# Fitting a minibinder to bacterial single-stranded DNA-binding protein

How can a small protein hold on to a surface where greasy side chains lie among polar and charged ones? Burying nonpolar groups is generally favorable, but a polar group stripped of water needs a new partner. Our target, bacterial single-stranded DNA-binding protein, poses this problem at a site built from strands, helical turns and loops.

Target sequence: MAGLNKVILIGNLGKDPEVRYTPDGTAVATFSIATSDEWSDKNTGEKKERTEWHRIVAFRRLGEICGEYLSKGRQVYIEGRLQTREWDDKEGKKRYTTEIVANQMLMLGPKGSTSTAGSSNYSSGPPTADQSGPQHPEPEDDDIPF

Starting binder, 75 residues: SPARAEMVAEIRAAMAAIEALLEQDTPEAEREARRILRRLARRLGVDPMVLVPVGPDGRQRLLRYRKGPDDEDDD

A model of the two together, with the target as the first chain:
């Protein structure tokens, strides 16, 4: 009767995590990671690449740790489960957001080997401020509630 | 890719072992969990952090590789 709901990802953060607290004091960290697929076009032999963005949510102490230790460009291993939420946007329309609720996180990559090599843009906040043109831009978030 | 699948399997096995050890909530189990994490980090060439629930109240702990004297003395 029980199903399996498991997601395993290795990817890089597009922005620093955003941490918020629920009214009862539960930490909620949100961030997105990019994964890339590569293949060769069988007609031309050219390398092709596709980037997929995944929305990650981490609660409680895992959320606090993600907010404290993860930053833009960091490579991470994420294990969790899919969760789709319904919410109303600013115009009252129904919207659906699929998130990955993390239950384990492992920070990967050697120190200084993330996209921060040659980058000093640590504390500028969300990339929407200055870095709105990366090779594979993160999708814009609307008012997705927590 | 077979190389990516092998890396994922290695990470999952290590994380499961670490989680089981940290649930014992003893200093000895924590040292062993740290040794597993160090081995994983050396094999993968990474600087991992592991967070798992510990104890009956679901308290989580941060476990880091290569920070402090204990990393150098645990071998």
């Amino acid at each position: 009767m029980a199903g399996l709901n498991k997601v395993i990802l290795i990817g890089n953060l597009g922005k620093d995590p955003e941490v918020r607290y629920t009214p009862d004091g539960t930490a909620v960290a949100t961030f997105s990671i990019a994964t890339s697929d590569e293949w060769s076009d069988k007609n031309t032999g050219e390398k092709k690449e596709r980037t997929e963005w995944h929305r990650i949510v981490a609660f409680r102490r895992l959320g606090e740790i993600c907010g404290e230790y993860l930053s833009k460009g960091r490579q991470v291993y994420i294990e969790g489960r899919l969760q789709t939420r319904e919410w109303d946007d600013k115009e009252g329309k129904k919207r659906y957001t699929t998130e990955i609720v993390a239950n384990q996180m492992l920070m990967l990559g050697p120190k200084g080997s993330t996209s921060t090599a040659g980058s000093s843009n640590y504390s500028s906040g969300p990339p929407t401020a200055d870095q709105s043109g990366p090779q594979h831009p993160e999708p814009e978030d609307d008012d997705i509630p927590f | 890719s077979p190389a990516r699948a092998e890396m994922v399997a290695e990470i999952r096995a290590a994380m499961a072992a670490i989680e089981a050890l940290l649930e014992q909530d003893t200093p000895e189990a924590e040292r062993e969990a740290r040794r597993i994490l160090r081995r994983l980090a050396r094999r993968l060439g990474v600087d991992p952090m592991v967070l798992v629930p510990v104890g009956p109240d679901g308290r989580q702990r941060l476990l880091r590789y290569r920070k402090g004297p204990d990393d150098e003395d645990d071998d």

All structures and shifts in binding described here come from computation, not experiment. Each variant is made from the best design so far, called the template, and compared with it. Changes always refer to the binder.

## E19Y

Binder Glu19, in helix 1, hydrogen-bonds to target Gln104. The E19Y variant is predicted to bind about as well as the template, which stays in place. Tyrosine rests against Gln104 instead, suggesting that this hydrogen bond is replaceable.

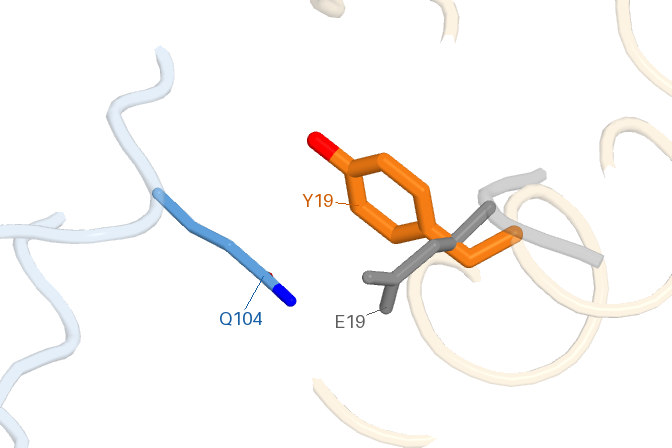
E19Y beside target Gln104, with the old side chain gray, the new one orange and the target blue. The close-ups each come from a single predicted structure, whose polar contacts are dashed; only those that persist from model to model count as bonds in the text.

## R66L

Binder Arg66, in strand 2, grazes target Lys111. Predicted binding after R66L is reduced, and the change is dropped. The variant has no reliable pose, so contacts cannot explain the loss.

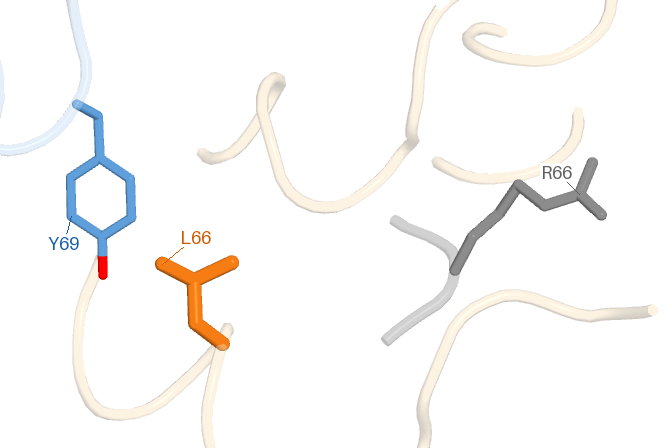
R66L laid onto the earlier design's pose, with target Tyr69.

## P53L

Binder Pro53, in strand 1, makes no consistent contact with the target. With P53L, the binder is expected to bind far more strongly, and this variant becomes the template.

Leu53 packs against target Gln104, and contacts shift elsewhere. Binder Met15 gains target Tyr77, binder Pro48 gains target Met107, and binder Met49 trades target Tyr69 and Met107 for Leu106. Binder Leu51 leaves target Leu62. Proline restricts the backbone and lacks an amide hydrogen, so leucine may allow a more regular strand while adding surface for packing.

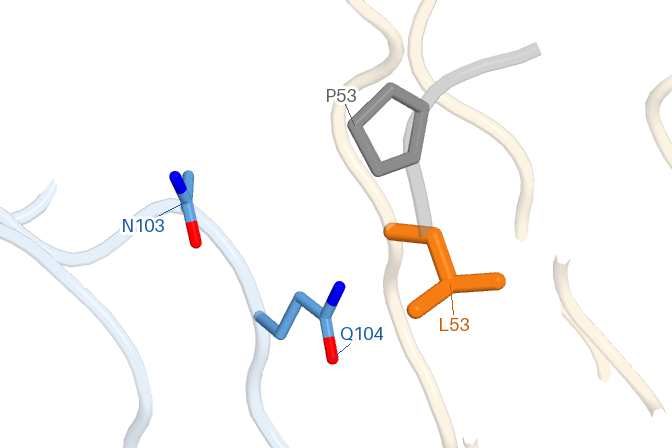
P53L with target Asn103 and Gln104, the old binder laid onto the new pose.

## V52L

Binder Val52, in strand 1, touches target Leu62 and Ile65 and shares a backbone hydrogen bond with Met105. In the V52L variant, the modelled hold is essentially unchanged, so valine stays. Leucine preserves these contacts and reaches target Arg61, apparently to little benefit.

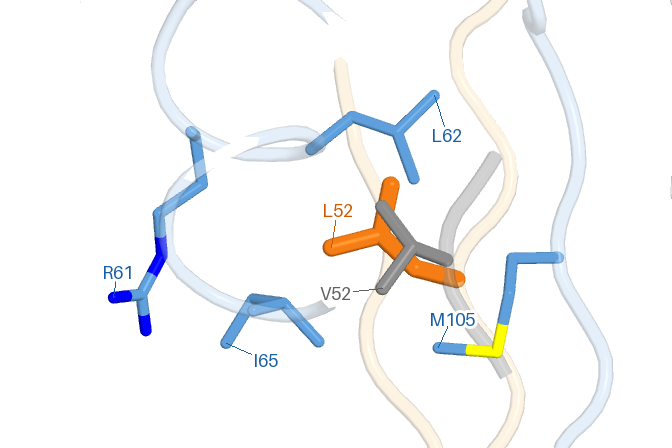
V52L among target Arg61, Leu62, Ile65 and Met105.

## M15D+R64E

Binder Met15, in helix 1, lies against target Tyr77, Gln104 and Leu106. Binder Arg64, in strand 2, packs against and hydrogen-bonds to target Tyr69. Against the template, M15D+R64E loses heavily on predicted affinity and is discarded.

Asp15 gives up methionine's packing and brings a negative charge near target Glu79, while Glu64 retains only the hydrogen bond. Repulsion and lost packing are plausible causes, but the changes cannot be judged separately.

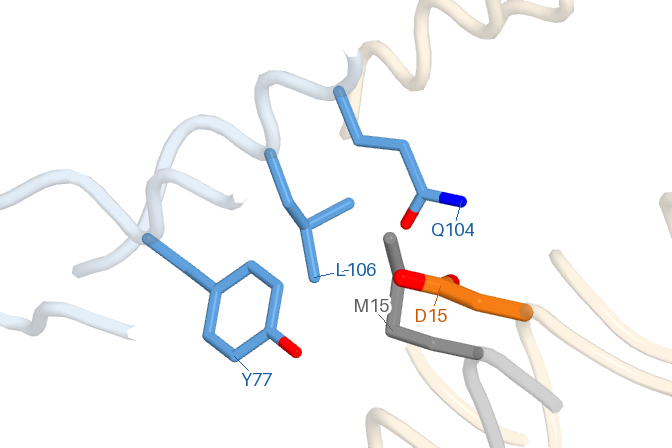
M15D with target Tyr77, Gln104 and Leu106.

## L51H

Binder Leu51, in strand 1, sits against target Leu106. The L51H variant's computed grip is far looser than before, and leucine stays.

His51 only brushes target Met105. Binder Met15 loses target Tyr77, and target Met107 loses both its packing with binder Pro48 and its backbone hydrogen bond with binder Val50. A polar ring in this greasy spot may unsettle the strand pairing.

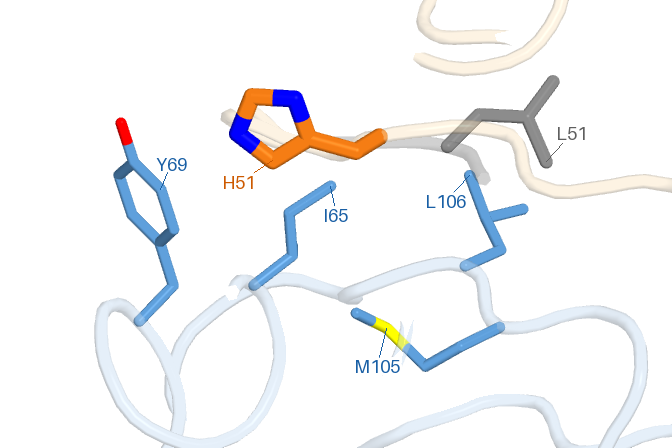
L51H with target Ile65, Tyr69, Met105 and Leu106.

## L40F+L51F

Binder Leu40, in helix 2, lightly touches target Leu106, the partner of binder Leu51. The L40F+L51F variant is expected to bind far less avidly than the template and is set aside. No dependable pose emerges. The added rings may crowd the fold or the interface, though neither can be singled out.

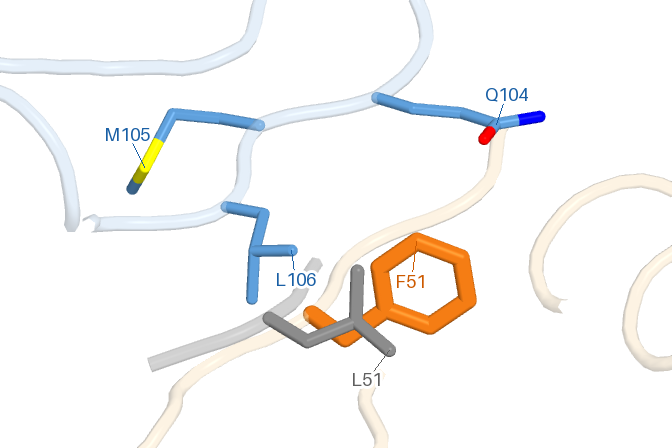
L51F with target Gln104, Met105 and Leu106.

## R12E+R64Q

Binder Arg12, in helix 1, leans on target Ile8, while binder Arg64 engages target Tyr69. Computed binding after R12E+R64Q is reduced, so both arginines stay.

Glu12 still touches Ile8, and Gln64 keeps a hydrogen bond to Tyr69 but no longer packs against it. The cost could come from that lost packing, from the altered charges, or from both.

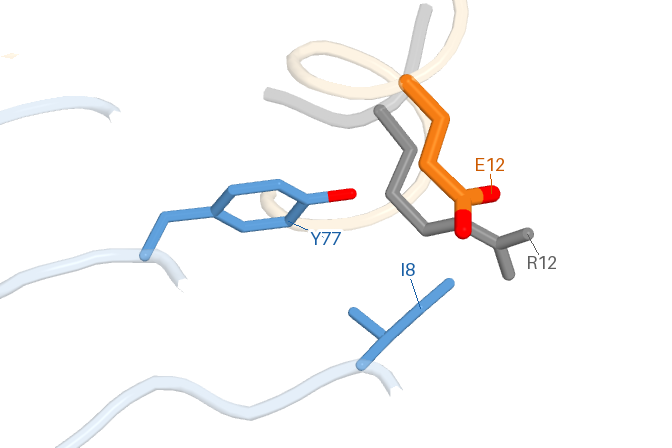
R12E with target Ile8 and Tyr77.

## L44V

Binder Leu44, in helix 2, skims target Leu108. With L44V, the binder is predicted to bind much less strongly, and the template stands.

Valine makes glancing contact with target Leu108 and Gly109, which hardly explains so large a loss. Being shorter and branched near the backbone, it may support the binder's own helix and core less well.

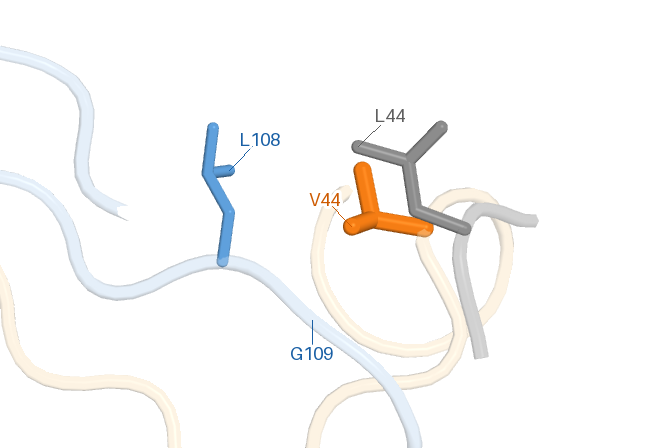
L44V with target Leu108 and Gly109.

## L37I

Binder Leu37, also in helix 2, just reaches target Leu106. In the L37I variant, the predicted hold is much weaker, so leucine is retained.

Ile37 has no persistent target contact, and binder Pro48 loses target Met107. Leucine and isoleucine are isomers, so shape probably matters here, perhaps through the way this helix supports the binding strand.

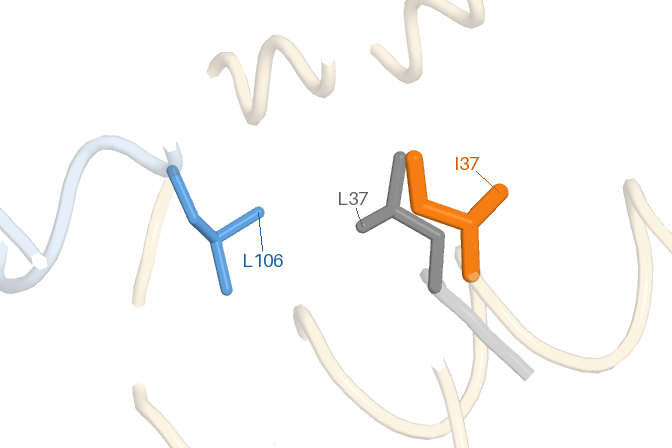
L37I with target Leu106.

## E19I+V46F

Binder Glu19 hydrogen-bonds to target Gln104, and binder Val46, in a loop, contacts target Leu108. Against the template, E19I+V46F loses on modelled affinity and is not kept.

Ile19 scarcely reaches Gln104, while Phe46 packs against target Leu108 and Gly109. The tolerance of E19Y casts some suspicion on the bulky phenylalanine, but isoleucine could carry its own cost in a helix.

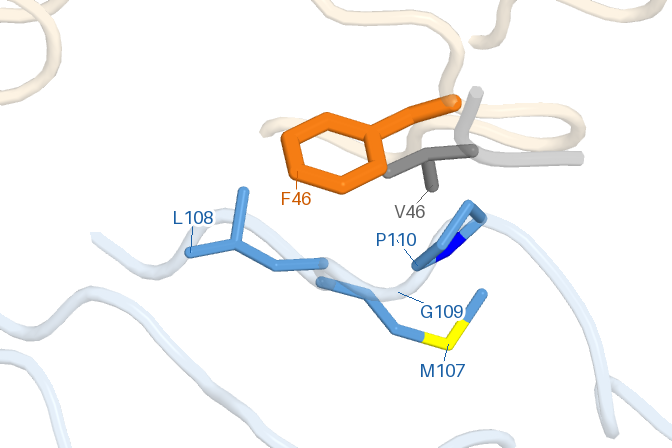
V46F with target Met107, Leu108, Gly109 and Pro110.

## M49A

Binder Met49, in strand 1, rests on target Leu106. The M49A variant's predicted grip is looser than before, and methionine stays. Alanine only grazes target Met107, and its methyl group is probably too short to replace the lost nonpolar packing.

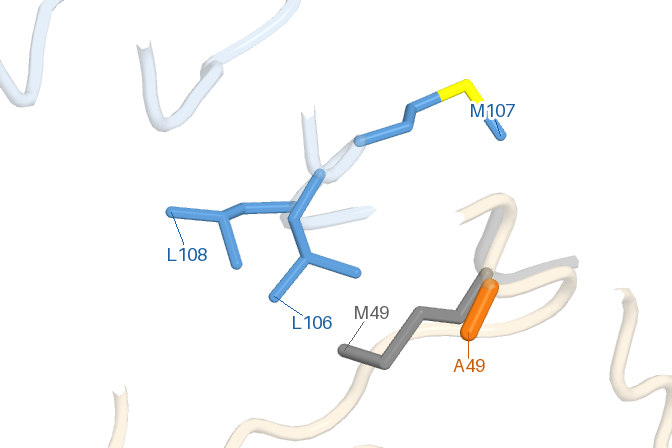
M49A with target Leu106, Met107 and Leu108.

## R12A

Binder Arg12, which lies against target Ile8, now changes alone. The R12A variant is expected to bind less avidly than the template and is dropped.

Ala12 loses Ile8 and merely brushes target Tyr77, while binder Leu62 parts from target Ile65. Arginine's length, its charge or both seem useful, which also fits the R12E+R64Q result.

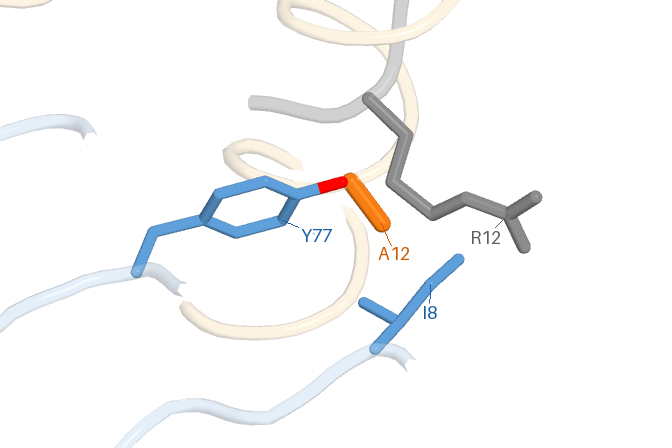
R12A with target Ile8 and Tyr77.

## P48E

Binder Pro48, in strand 1, packs against target Met107. Predicted binding after P48E is improved, and the template now carries P48E+P53L.

Glu48 keeps that packing and adds a backbone hydrogen bond with target Gly109, while binder Asp47 forms one with target Pro110. Binder Val8 gains target Ile10, and binder Val46 shifts from target Leu108 to Gly109. Because the new bonds join backbones, removing proline may matter more than adding charge.

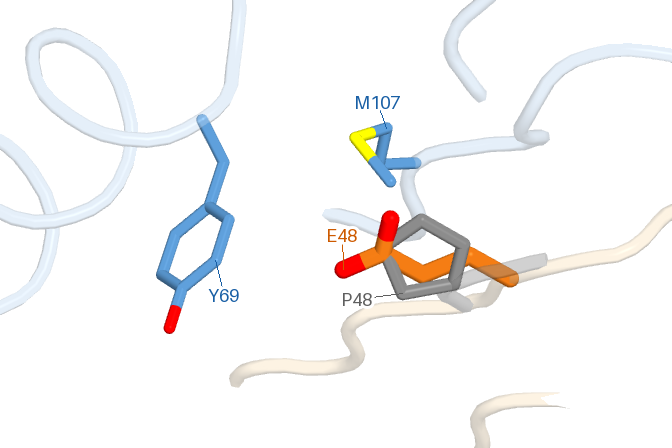
P48E with target Tyr69 and Met107.

## V52I

Binder Val52 still touches target Leu62 and Ile65 and pairs with the Met105 backbone. With V52I, the binder is predicted to bind about as strongly, so valine remains.

Isoleucine keeps those contacts and adds packing with target Arg61 and Met105, but binder Val54 loses its packing with target Asn103. As with V52L, extra bulk seems to offer no net gain.

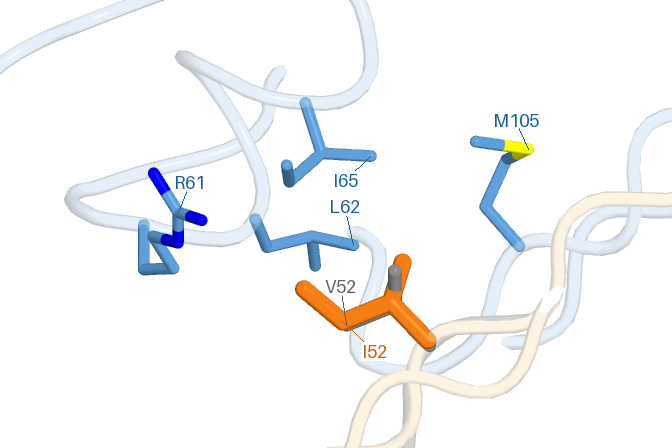
V52I among target Arg61, Leu62, Ile65 and Met105.

## E19R+L62R

Binder Glu19 hydrogen-bonds to target Gln104, and binder Leu62, in strand 2, contacts target Ile65. In the E19R+L62R variant, the computed hold is about the same, and the template stands.

Arg19 also bonds to Gln104. Arg62 keeps Ile65 and hydrogen-bonds to target Tyr69, but approaches the like charge of target Arg61. Binder Arg12 gains target Tyr77 as binder Met15 loses target Leu106. These gains and costs may cancel.

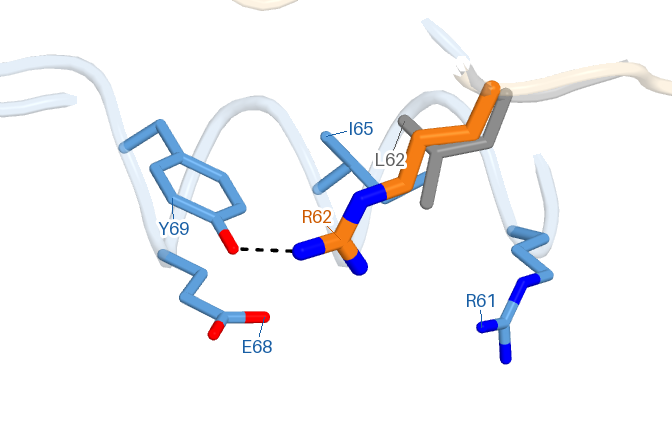
L62R with target Arg61, Ile65, Glu68 and Tyr69.

## L51M+Q60T

Binder Leu51 contacts target Leu106. Binder Gln60, in strand 2, lies against target Arg61 and Leu62 and hydrogen-bonds to the latter's backbone. Against the template, L51M+Q60T wins on predicted affinity, and both changes are kept.

Met51 stays on Leu106, while Thr60 retains only Arg61. Binder Ile11 gains target Leu106, and binder Val8 loses target Ile10. Flexible methionine may fit where rings do not, and threonine generally suits strands, but neither change is tested alone.

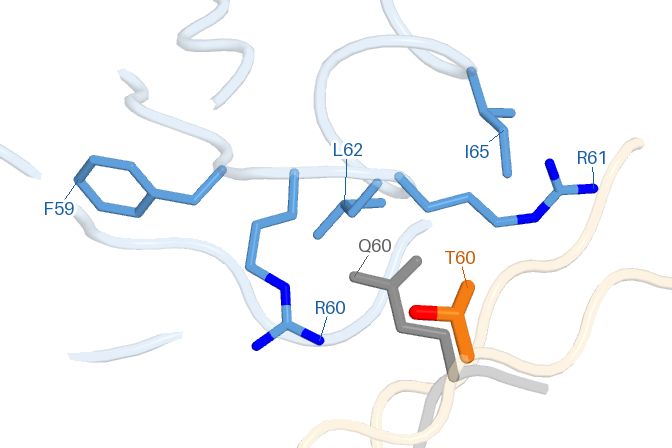
Q60T with target Phe59, Arg60, Arg61, Leu62 and Ile65.

## The resulting design

The best design carries P48E+L51M+P53L+Q60T. It is predicted to bind far better than the starting binder, and its interface is modelled with confidence.

Final sequence: SPARAEMVAEIRAAMAAIEALLEQDTPEAEREARRILRRLARRLGVDEMVMVLVGPDGRTRLLRYRKGPDDEDDD

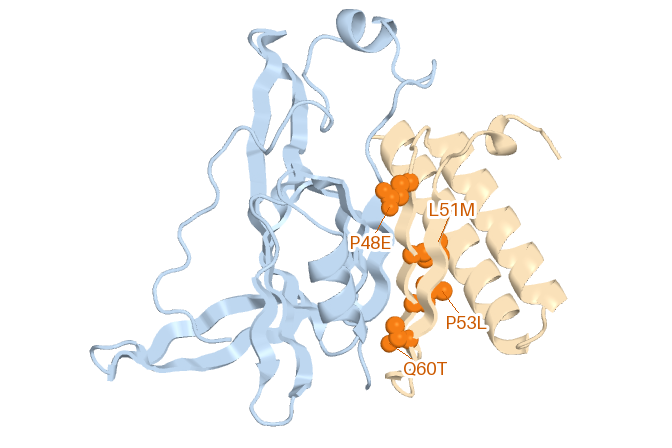
The final complex, with the target pale blue, the binder pale orange and side chains that differ from the start as orange spheres.

## What this target wants

The predictions favor a binder strand that pairs with the target's backbone. Binder residues 48, 50, 52 and 54 hydrogen-bond to target Gly109, Met107, Met105 and Asn103, respectively, and Glu48 and Leu53 are each preferred to proline. Nonpolar side chains complete the fit, with binder Met49 and Met51 on target Leu106, and valine sufficient at position 52 against target Leu62 and Ile65.

Beside this strand, the favored design places nonpolar Ile11 and Met15 against target Tyr77. Its long, positive Arg12 covers target Ile8 and forms a salt bridge with Glu79, while its Arg64 both packs against and hydrogen-bonds to target Tyr69. Binder Thr60 and Leu62 meet target Arg61 and Ile65, and binder position 19 appears fairly permissive.

The predictions argue against alanine at binder positions 12 and 49 and histidine at 51. Paired changes also caution against phenylalanine at 40, 46 or 51, acidic residues at 12 or 15, and replacing Arg64. Binder Leu37, Leu44 and Arg66 are best retained too: a residue that hardly meets the target can still matter to predicted binding.